Editing a nanobody against a general stress protein from Flavobacteriaceae

Target, a Flavobacteriaceae general stress protein: MGLFDSFLHNETPKWPGFSLESMAQLEELIESSFSIPQLVFKHSTRCSISRYVLNDFISGYSFSAPDFGAWYLDLLNFRSISNAVAERLEVTHQSPQLLVIKNGKVVAHGSHEQINSLALSSFLN

Starting nanobody, numbered sequentially along the chain: QVQLAESGGGLVQPGGSLRLSCSASGGTDDINTMGWYRQAPGKQRELVASISLLKSGITNYADSVKGRFTISRDNVEKRVYLEMNNLKPEDTAVYYCNANDYDINYWGQGTQVTVSS

Here is the predicted structure of the unmutated complex.
Amino acid sequence: MGLFDSFLHNETPKWPGFSLESMAQLEELIESSFSIPQLVFKHSTRCSISRYVLNDFISGYSFSAPDFGAWYLDLLNFRSISNAVAERLEVTHQSPQLLVIKNGKVVAHGSHEQINSLALSSFLN
Amino acid sequence: QVQLAESGGGLVQPGGSLRLSCSASGGTDDINTMGWYRQAPGKQRELVASISLLKSGITNYADSVKGRFTISRDNVEKRVYLEMNNLKPEDTAVYYCNANDYDINYWGQGTQVTVSS
């Protein structure tokens, strides 16, 4: 184990919510968005820019339940779910991408470095 | 190994029109979305328009171009077009074609659009 690997131990903070891995969960988060805003973060571990964006997002995430439902979508393993998200919520796919969902609709989205420029506190309630 | 080739840039007067074209070649089977970004000197690259290559053909536009620009696709040829009407000096930028296959972004070399009297 190299020194660099040692510094990277636990480098990826735990996702603060759920993993989006099924169509049933997609229906659940859409339905929940009528009560609590929902976040969908699309991420691929094969893209280095995507990793930095994810780490910055998690590190700066200061919300707790019931502020947002927070969903992580693994783009490498769940392409059919990613297609359904784009089709159902009517936002073109990007990687990485954050969607803010209220009342069954995307009210804000960002991709790449713009994800961490979204003022999430403005979408509460 | 997706390769993108843009064309259609140039110099135009304010109020003029241009049509950009982008074709994707190589391993294109998984391309989900294509579109156009632009970058003016000293600015970050920004989305102009995107279109899904999935069944619905959903589009997204930057607010600054809505009503003036139209993106369209030829899904068989993996080609997208950007019709740019009523061009303004603030539209001056290098325009980059983009394609995404869920996790990888592919970029063209860029084509210059200059709107000047």

Nothing here is measured in an assay; the structures and all effects on binding are a model's predictions.

Q: Is the Asn100Tyr variant predicted to weaken or strengthen the binder's association with the target?

A: It strengthens the predicted association. In the binder's CDR3, Asn100 hydrogen-bonds to target His93. Tyrosine instead lies against target His93, Gln94 and Ser95 and reaches His112 with a hydrogen bond, while neighbouring binder Asp101 gains a salt bridge to target Arg79. The ring probably helps by covering more surface while still offering a polar tip. This candidate becomes the parent, the design on which further edits are made.

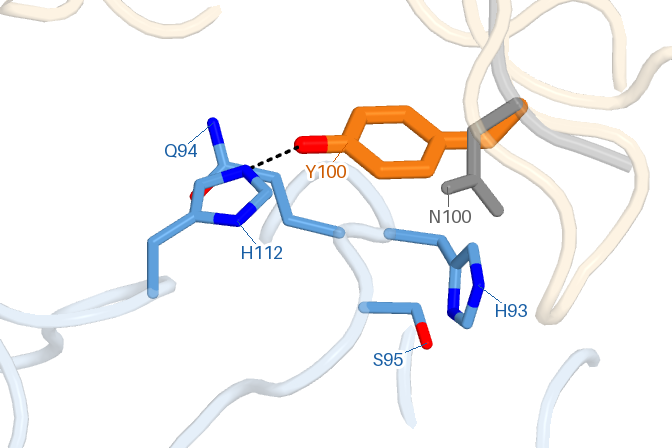
Asn100Tyr beside target His93, Gln94, Ser95 and His112, with the old side chain gray, the new one orange and target residues blue. Dashes in these pictures mark polar contacts in a single prediction; the text follows the consensus of the predictions, so the two can differ.

Q: If Ile51Asn were made, would you expect a stronger or weaker binder?

A: A far weaker one, by prediction. Ile51, in CDR2, only grazes target Thr92, yet with asparagine the binder cannot be placed reliably on the target. So small a contact does not explain the loss; the isoleucine may support the nanobody's own fold. The parent stays.

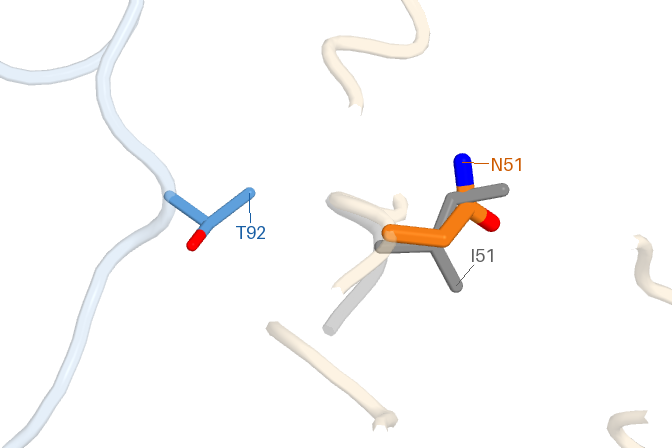
Ile51Asn, shown with target Thr92.

Q: Can the Lys55Pro + Asn105His variant out-bind the parent in the model?

A: No, it is predicted to fall far short. In the parent, CDR2 Lys55 brushes target Glu87 and CDR3 Asn105 hydrogen-bonds to target His112. The candidate has no dependable bound structure. Proline could distort CDR2, or histidine could spoil the hydrogen bond, but the two effects cannot be separated.

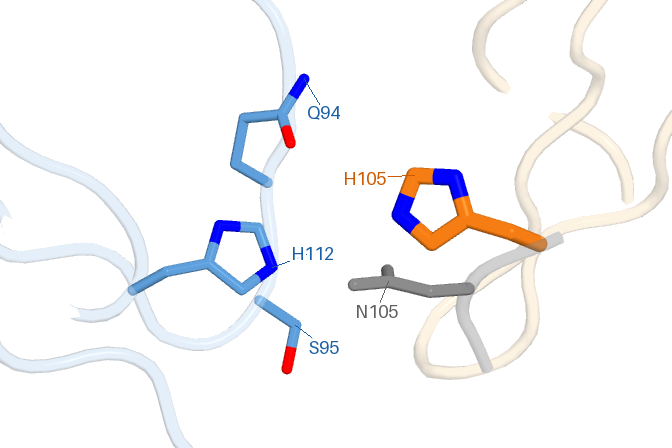
Asn105His, shown with target Gln94, Ser95 and His112.

Q: Can you tell me whether predicted binding gets worse or better with Ser56Trp + Asp103Glu?

A: Much worse, most likely. CDR2 Ser56 hydrogen-bonds to target Glu87. CDR3 Asp103 nestles against target Ser44, Arg46 and Leu75, with a hydrogen bond to the serine and a salt bridge to the arginine. No convincing complex emerges after the edits. Both sites may need short polar side chains, though either edit alone could be responsible.

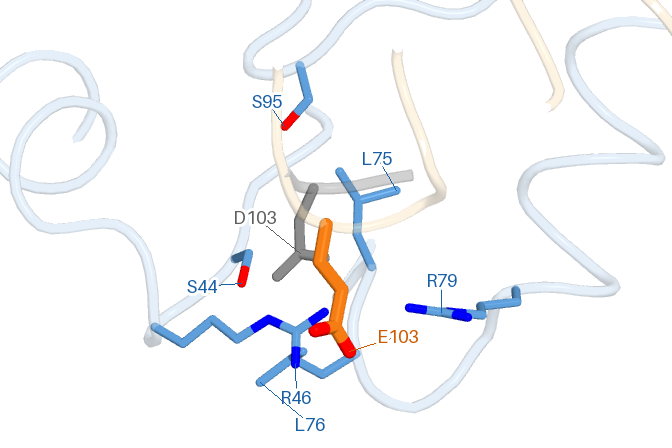
Asp103Glu overlaid on the parent's pose, near target Ser44, Arg46 and Leu75.

Q: Is Tyr100Arg + Asp101Glu expected to make this a weaker binder of the target?

A: Yes, far weaker in the model. The parent's Tyr100 covers target His93, Gln94 and Ser95 and bonds to His112, while its Asp101 pairs with target Arg79. The candidate's placement is too uncertain to show new contacts. A flexible, charged arginine may be a poor substitute for the ring, but this pair does not isolate it.

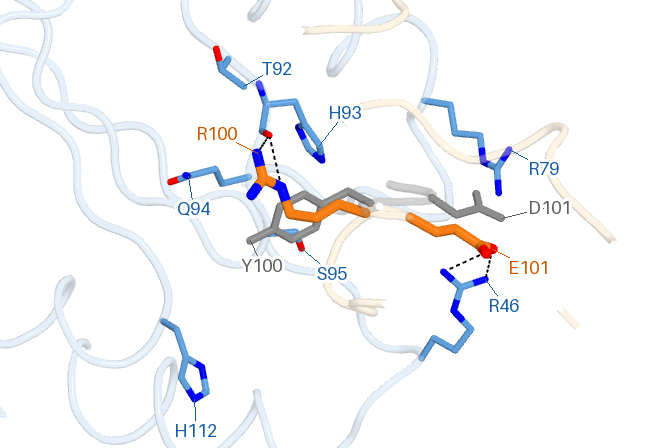
Tyr100Arg + Asp101Glu, shown with target Arg79, His93, Gln94, Ser95 and His112.

Q: Should Thr33Ile + Ser52Asn be considered a predicted gain-of-binding variant?

A: No, it is predicted to lose a great deal of binding. CDR1 Thr33 rests on target His93 and hydrogen-bonds to its backbone, while CDR2 Ser52 only skims target Glu87 and Thr92. The model finds no trustworthy arrangement for the candidate. Isoleucine lacks threonine's hydroxyl, a plausible cause, although the larger asparagine could also crowd the interface.

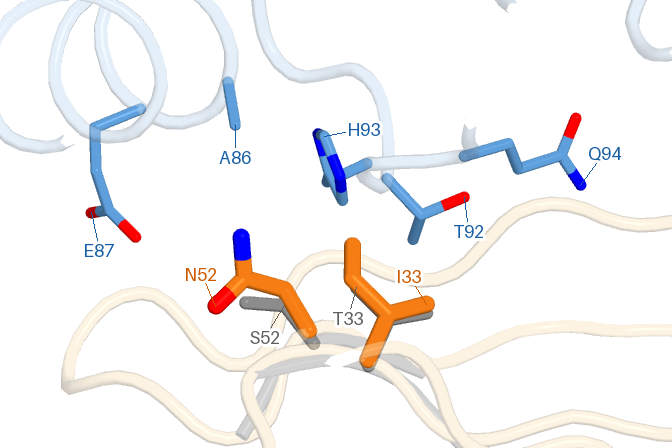
Thr33Ile + Ser52Asn overlaid on the parent's pose, near target Glu87, Thr92 and His93.

Q: Does the Ile58Ala + Asp101Glu variant weaken or strengthen the modelled association with the target?

A: It strengthens the modelled association greatly. CDR2 Ile58 leans on target Glu90, whereas alanine touches both Glu90 and Val91. Binder position 101 gives up its salt bridge to target Arg79, and the glutamate finds no lasting partner.

Elsewhere, binder Asn32 gains a hydrogen bond to target Asn83, and the backbone of binder Lys55 gains one to target Glu87. Binder Thr33 shifts its packing from target His93 to Thr92, while binder Asn60 loses its hydrogen bonds to that threonine. The smaller alanine may let CDR2 settle closer, but neither edit can take the credit alone. Both are carried forward with Tyr100 in the new parent.

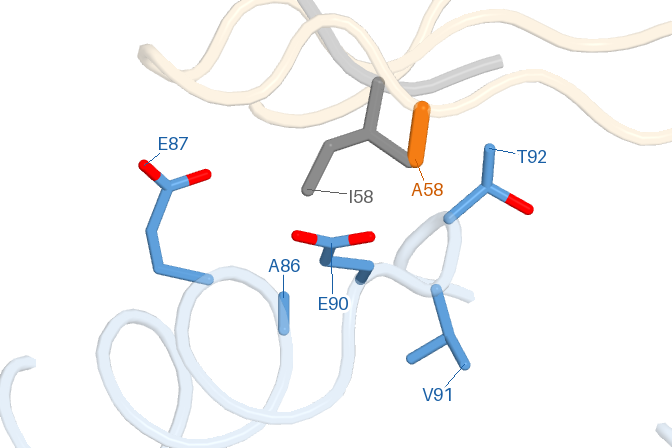
Ile58Ala, shown with target Glu87, Glu90, Val91 and Thr92.

Q: If Lys55Tyr + Ile104Asp were made, would you expect a stronger or weaker binder?

A: Weaker, the model predicts. Binder position 55 bonds to target Glu87 through its backbone, and tyrosine preserves that bond. CDR3 Ile104 lightly touches target Arg46, while aspartate makes no persistent contact here. These contacts explain little, although removing a positive charge near Glu87 could matter. Neither edit is kept.

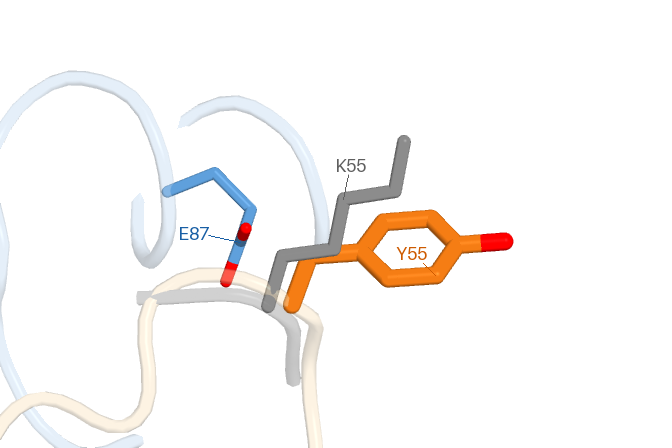
Lys55Tyr, shown with target Glu87.

Q: Can the Ala58Thr + Tyr100Ser variant be expected to out-bind the parent?

A: No, its predicted binding falls far short. Threonine keeps alanine's contacts with target Glu90 and Val91. Serine, however, hardly reaches target His93, Gln94 and Ser95, and tyrosine's hydrogen bond to His112 disappears. Binder Tyr37 picks up target Ser111 and His112, but binder Lys55 loses its backbone bond to Glu87. Loss of the ring is the likelier cause, though threonine may contribute.

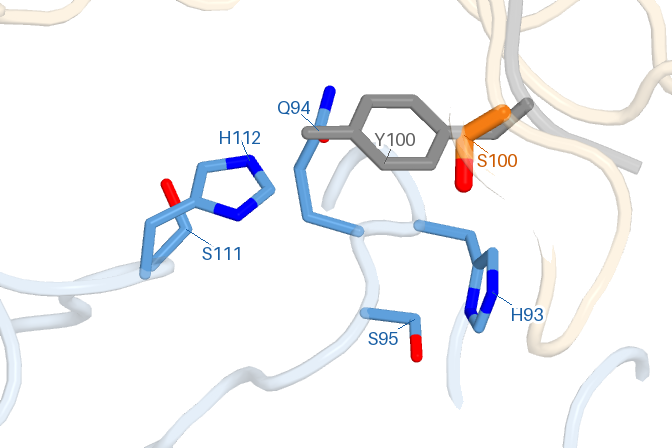
Tyr100Ser, shown with target His93, Gln94, Ser95, Ser111 and His112.

Q: Can you tell me whether computed binding gets worse or better with Ile51Trp?

A: Worse, most likely. Like isoleucine, tryptophan scarcely meets target Thr92. The changes appear in the binder's framework: Tyr37 trades its hydrogen bond to target Gln94 for one to Ser111 and contact with His112, and binder Gln44 meets target Glu113. With both asparagine and tryptophan faring poorly, position 51 seems to act indirectly, perhaps by shaping the nanobody's core.

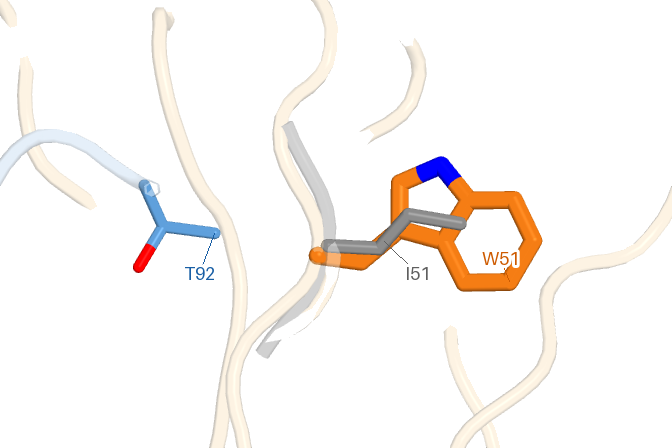
Ile51Trp, shown with target Thr92.

Q: Does Asp103Trp make this a weaker binder of the target in the model?

A: Yes, it is predicted to be much weaker. Binder Asp103 sits against target Ser44, hydrogen-bonds to it and forms a salt bridge with Arg46. With tryptophan, no reliable binding geometry is found. A bulky neutral ring cannot replace that charge pairing, which suggests that this spot favors a compact acid.

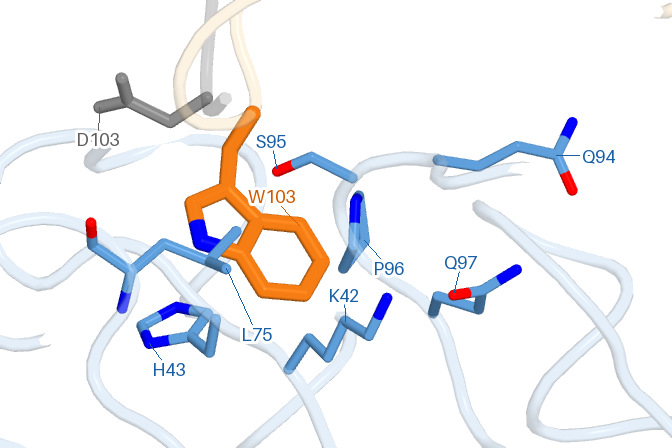
Asp103Trp overlaid on the parent's pose, near target Lys42, His43, Leu75, Gln94 and Ser95.

Q: Should Leu54Phe + Ala58Tyr be considered a gain-of-binding variant in the model?

A: No, it loses predicted binding by a wide margin. In CDR2, phenylalanine keeps leucine's contacts with target Asn83 and Glu87 and adds Ala86. Tyrosine hydrogen-bonds to target Glu90 but gives up Val91. Binder Asn60 regains target Thr92 as binder Thr33 loses it, and binder Lys55 and Ser56 both lose their backbone bonds to Glu87. One or both rings may prop the loop away from the target helix, costing more than the new contacts return.

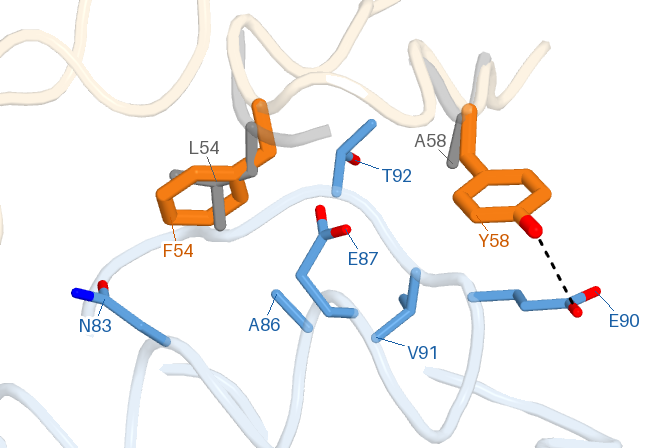
Leu54Phe + Ala58Tyr, shown with target Asn83, Ala86, Glu87, Glu90 and Val91.

Q: Is the Ser56Asp variant expected to weaken or strengthen the association with the target?

A: It weakens the predicted association sharply. Binder Ser56 holds target Glu87 through both backbone and side-chain hydrogen bonds. The aspartate candidate cannot be positioned with any certainty. It puts a negative charge where a hydroxyl faces an acid, so repulsion and the loss of a hydrogen-bond donor are likely explanations.

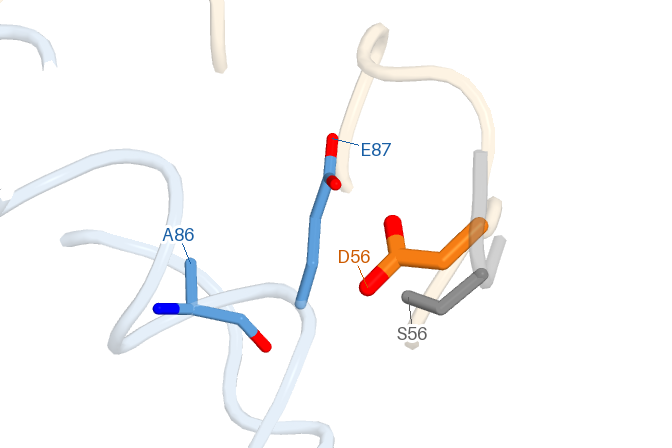
Ser56Asp, shown with target Ala86 and Glu87.

Q: If Tyr100Lys + Tyr102Trp were made, would you predict a stronger or weaker binder?

A: Far weaker, according to the model. Binder Tyr100 engages target Gln94, Ser95 and His112. Tyr102, also in CDR3, lies against target Arg79 and Asn83, hydrogen-bonds to Asn83 and uses its backbone to bond to His93. The candidate yields no credible complex. Lysine echoes the earlier arginine at position 100, but this pair alone cannot assign the blame.

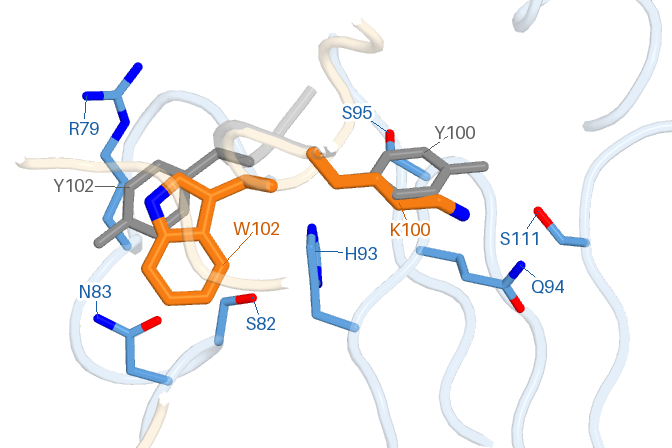
Tyr100Lys + Tyr102Trp overlaid on the parent's pose, near target Arg79, Asn83, His93, Gln94 and Ser95.

Q: Can the Tyr102Trp + Ile104Asp variant out-bind the parent in the prediction?

A: No, predicted binding roughly ties. Tryptophan retains the packing against target Arg79 and Asn83 and the backbone bond to His93, but loses the hydrogen bond to Asn83. Binder Asp104 turns isoleucine's faint contact with target Arg46 into a salt bridge, and binder Asp103 adds packing against Arg46 and Leu76. Gains and losses may cancel. Since tryptophan is tolerated here, lysine looks the likelier culprit in the previous candidate. The parent stays.

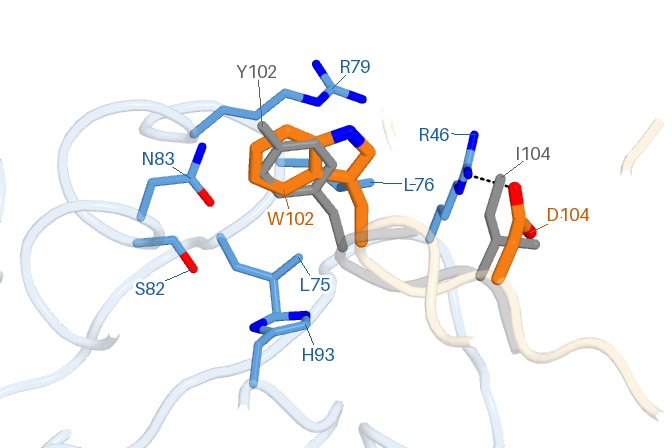
Tyr102Trp + Ile104Asp, shown with target Arg46, Leu76, Arg79, Asn83 and His93.

Q: Can you tell me whether modelled binding gets worse or better with Tyr100Asn?

A: Worse, most likely. Returning to the starting asparagine restores a hydrogen bond to target His93 and keeps contact with Gln94, but gives up Ser95 and the bond to His112. Binder Ser50 also loses its packing against target Thr92. This single edit indicates that tyrosine's reach still matters alongside Ala58 and Glu101.

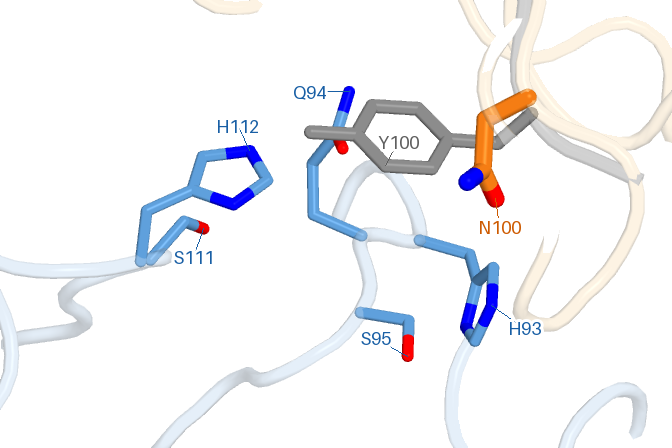
Tyr100Asn, shown with target His93, Gln94, Ser95 and His112.

Q: Is Thr33Val predicted to make this a weaker binder of the target?

A: Yes, far weaker by prediction. Binder Thr33 rests against target Thr92 and hydrogen-bonds to the backbone of His93. Valine has nearly the same shape, with a methyl in place of the hydroxyl, yet the model no longer settles on a bound arrangement. Together with the earlier isoleucine candidate, this points to the hydroxyl as the important feature.

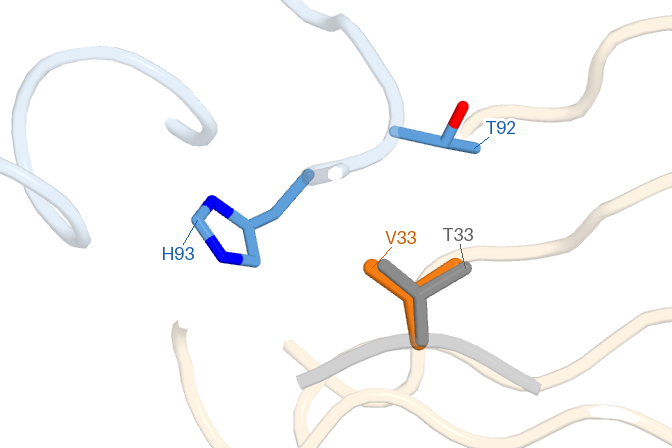
Thr33Val overlaid on the parent's pose, near target Thr92 and His93.

The best design overall carries Ile58Ala + Asn100Tyr + Asp101Glu. It is predicted to bind far better than the starting nanobody, with moderate confidence in the modelled interface.

Final sequence: QVQLAESGGGLVQPGGSLRLSCSASGGTDDINTMGWYRQAPGKQRELVASISLLKSGATNYADSVKGRFTISRDNVEKRVYLEMNNLKPEDTAVYYCNAYEYDINYWGQGTQVTVSS

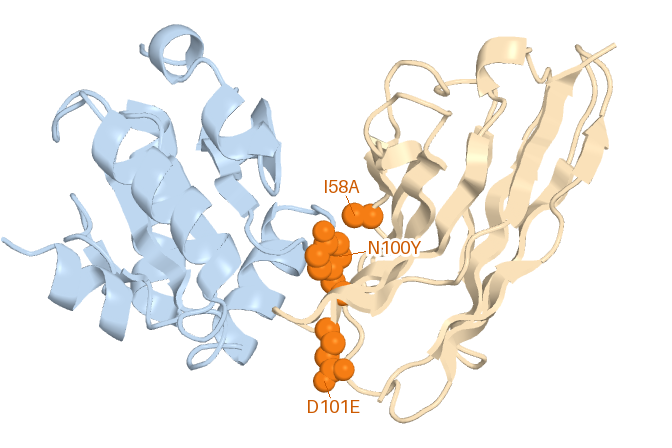
The whole final complex, with the target pale blue, the binder pale orange and side chains that differ from the start as orange spheres.

The predictions favor a binder that grips the target loop from Glu90 to Ser95, along with Arg79, Asn83 and Glu87 on the adjoining helix. In CDR3, they favor tyrosine at 100 to span target Gln94, Ser95 and His112, an aromatic ring at 102 against target Arg79 and Asn83, and aspartate at 103 for target Ser44 and Arg46. In CDR1, they favor threonine's hydroxyl at 33 for the backbone of target His93.

In CDR2, the favored pattern is isoleucine at 51, leucine at 54 against the helix, serine at 56 facing target Glu87, and a small alanine at 58, whose benefit is seen only together with Glu101. Binder Asn32, Tyr37, Ser50 and the Lys55 backbone supply supporting hydrogen bonds.

The predictions disfavor an acid at binder position 56, a purely hydrophobic side chain at 33, tryptophan at 103, and asparagine or tryptophan at 51. They also argue against short or positively charged residues at 100 and against rings at both 54 and 58, though much of that evidence comes from paired edits.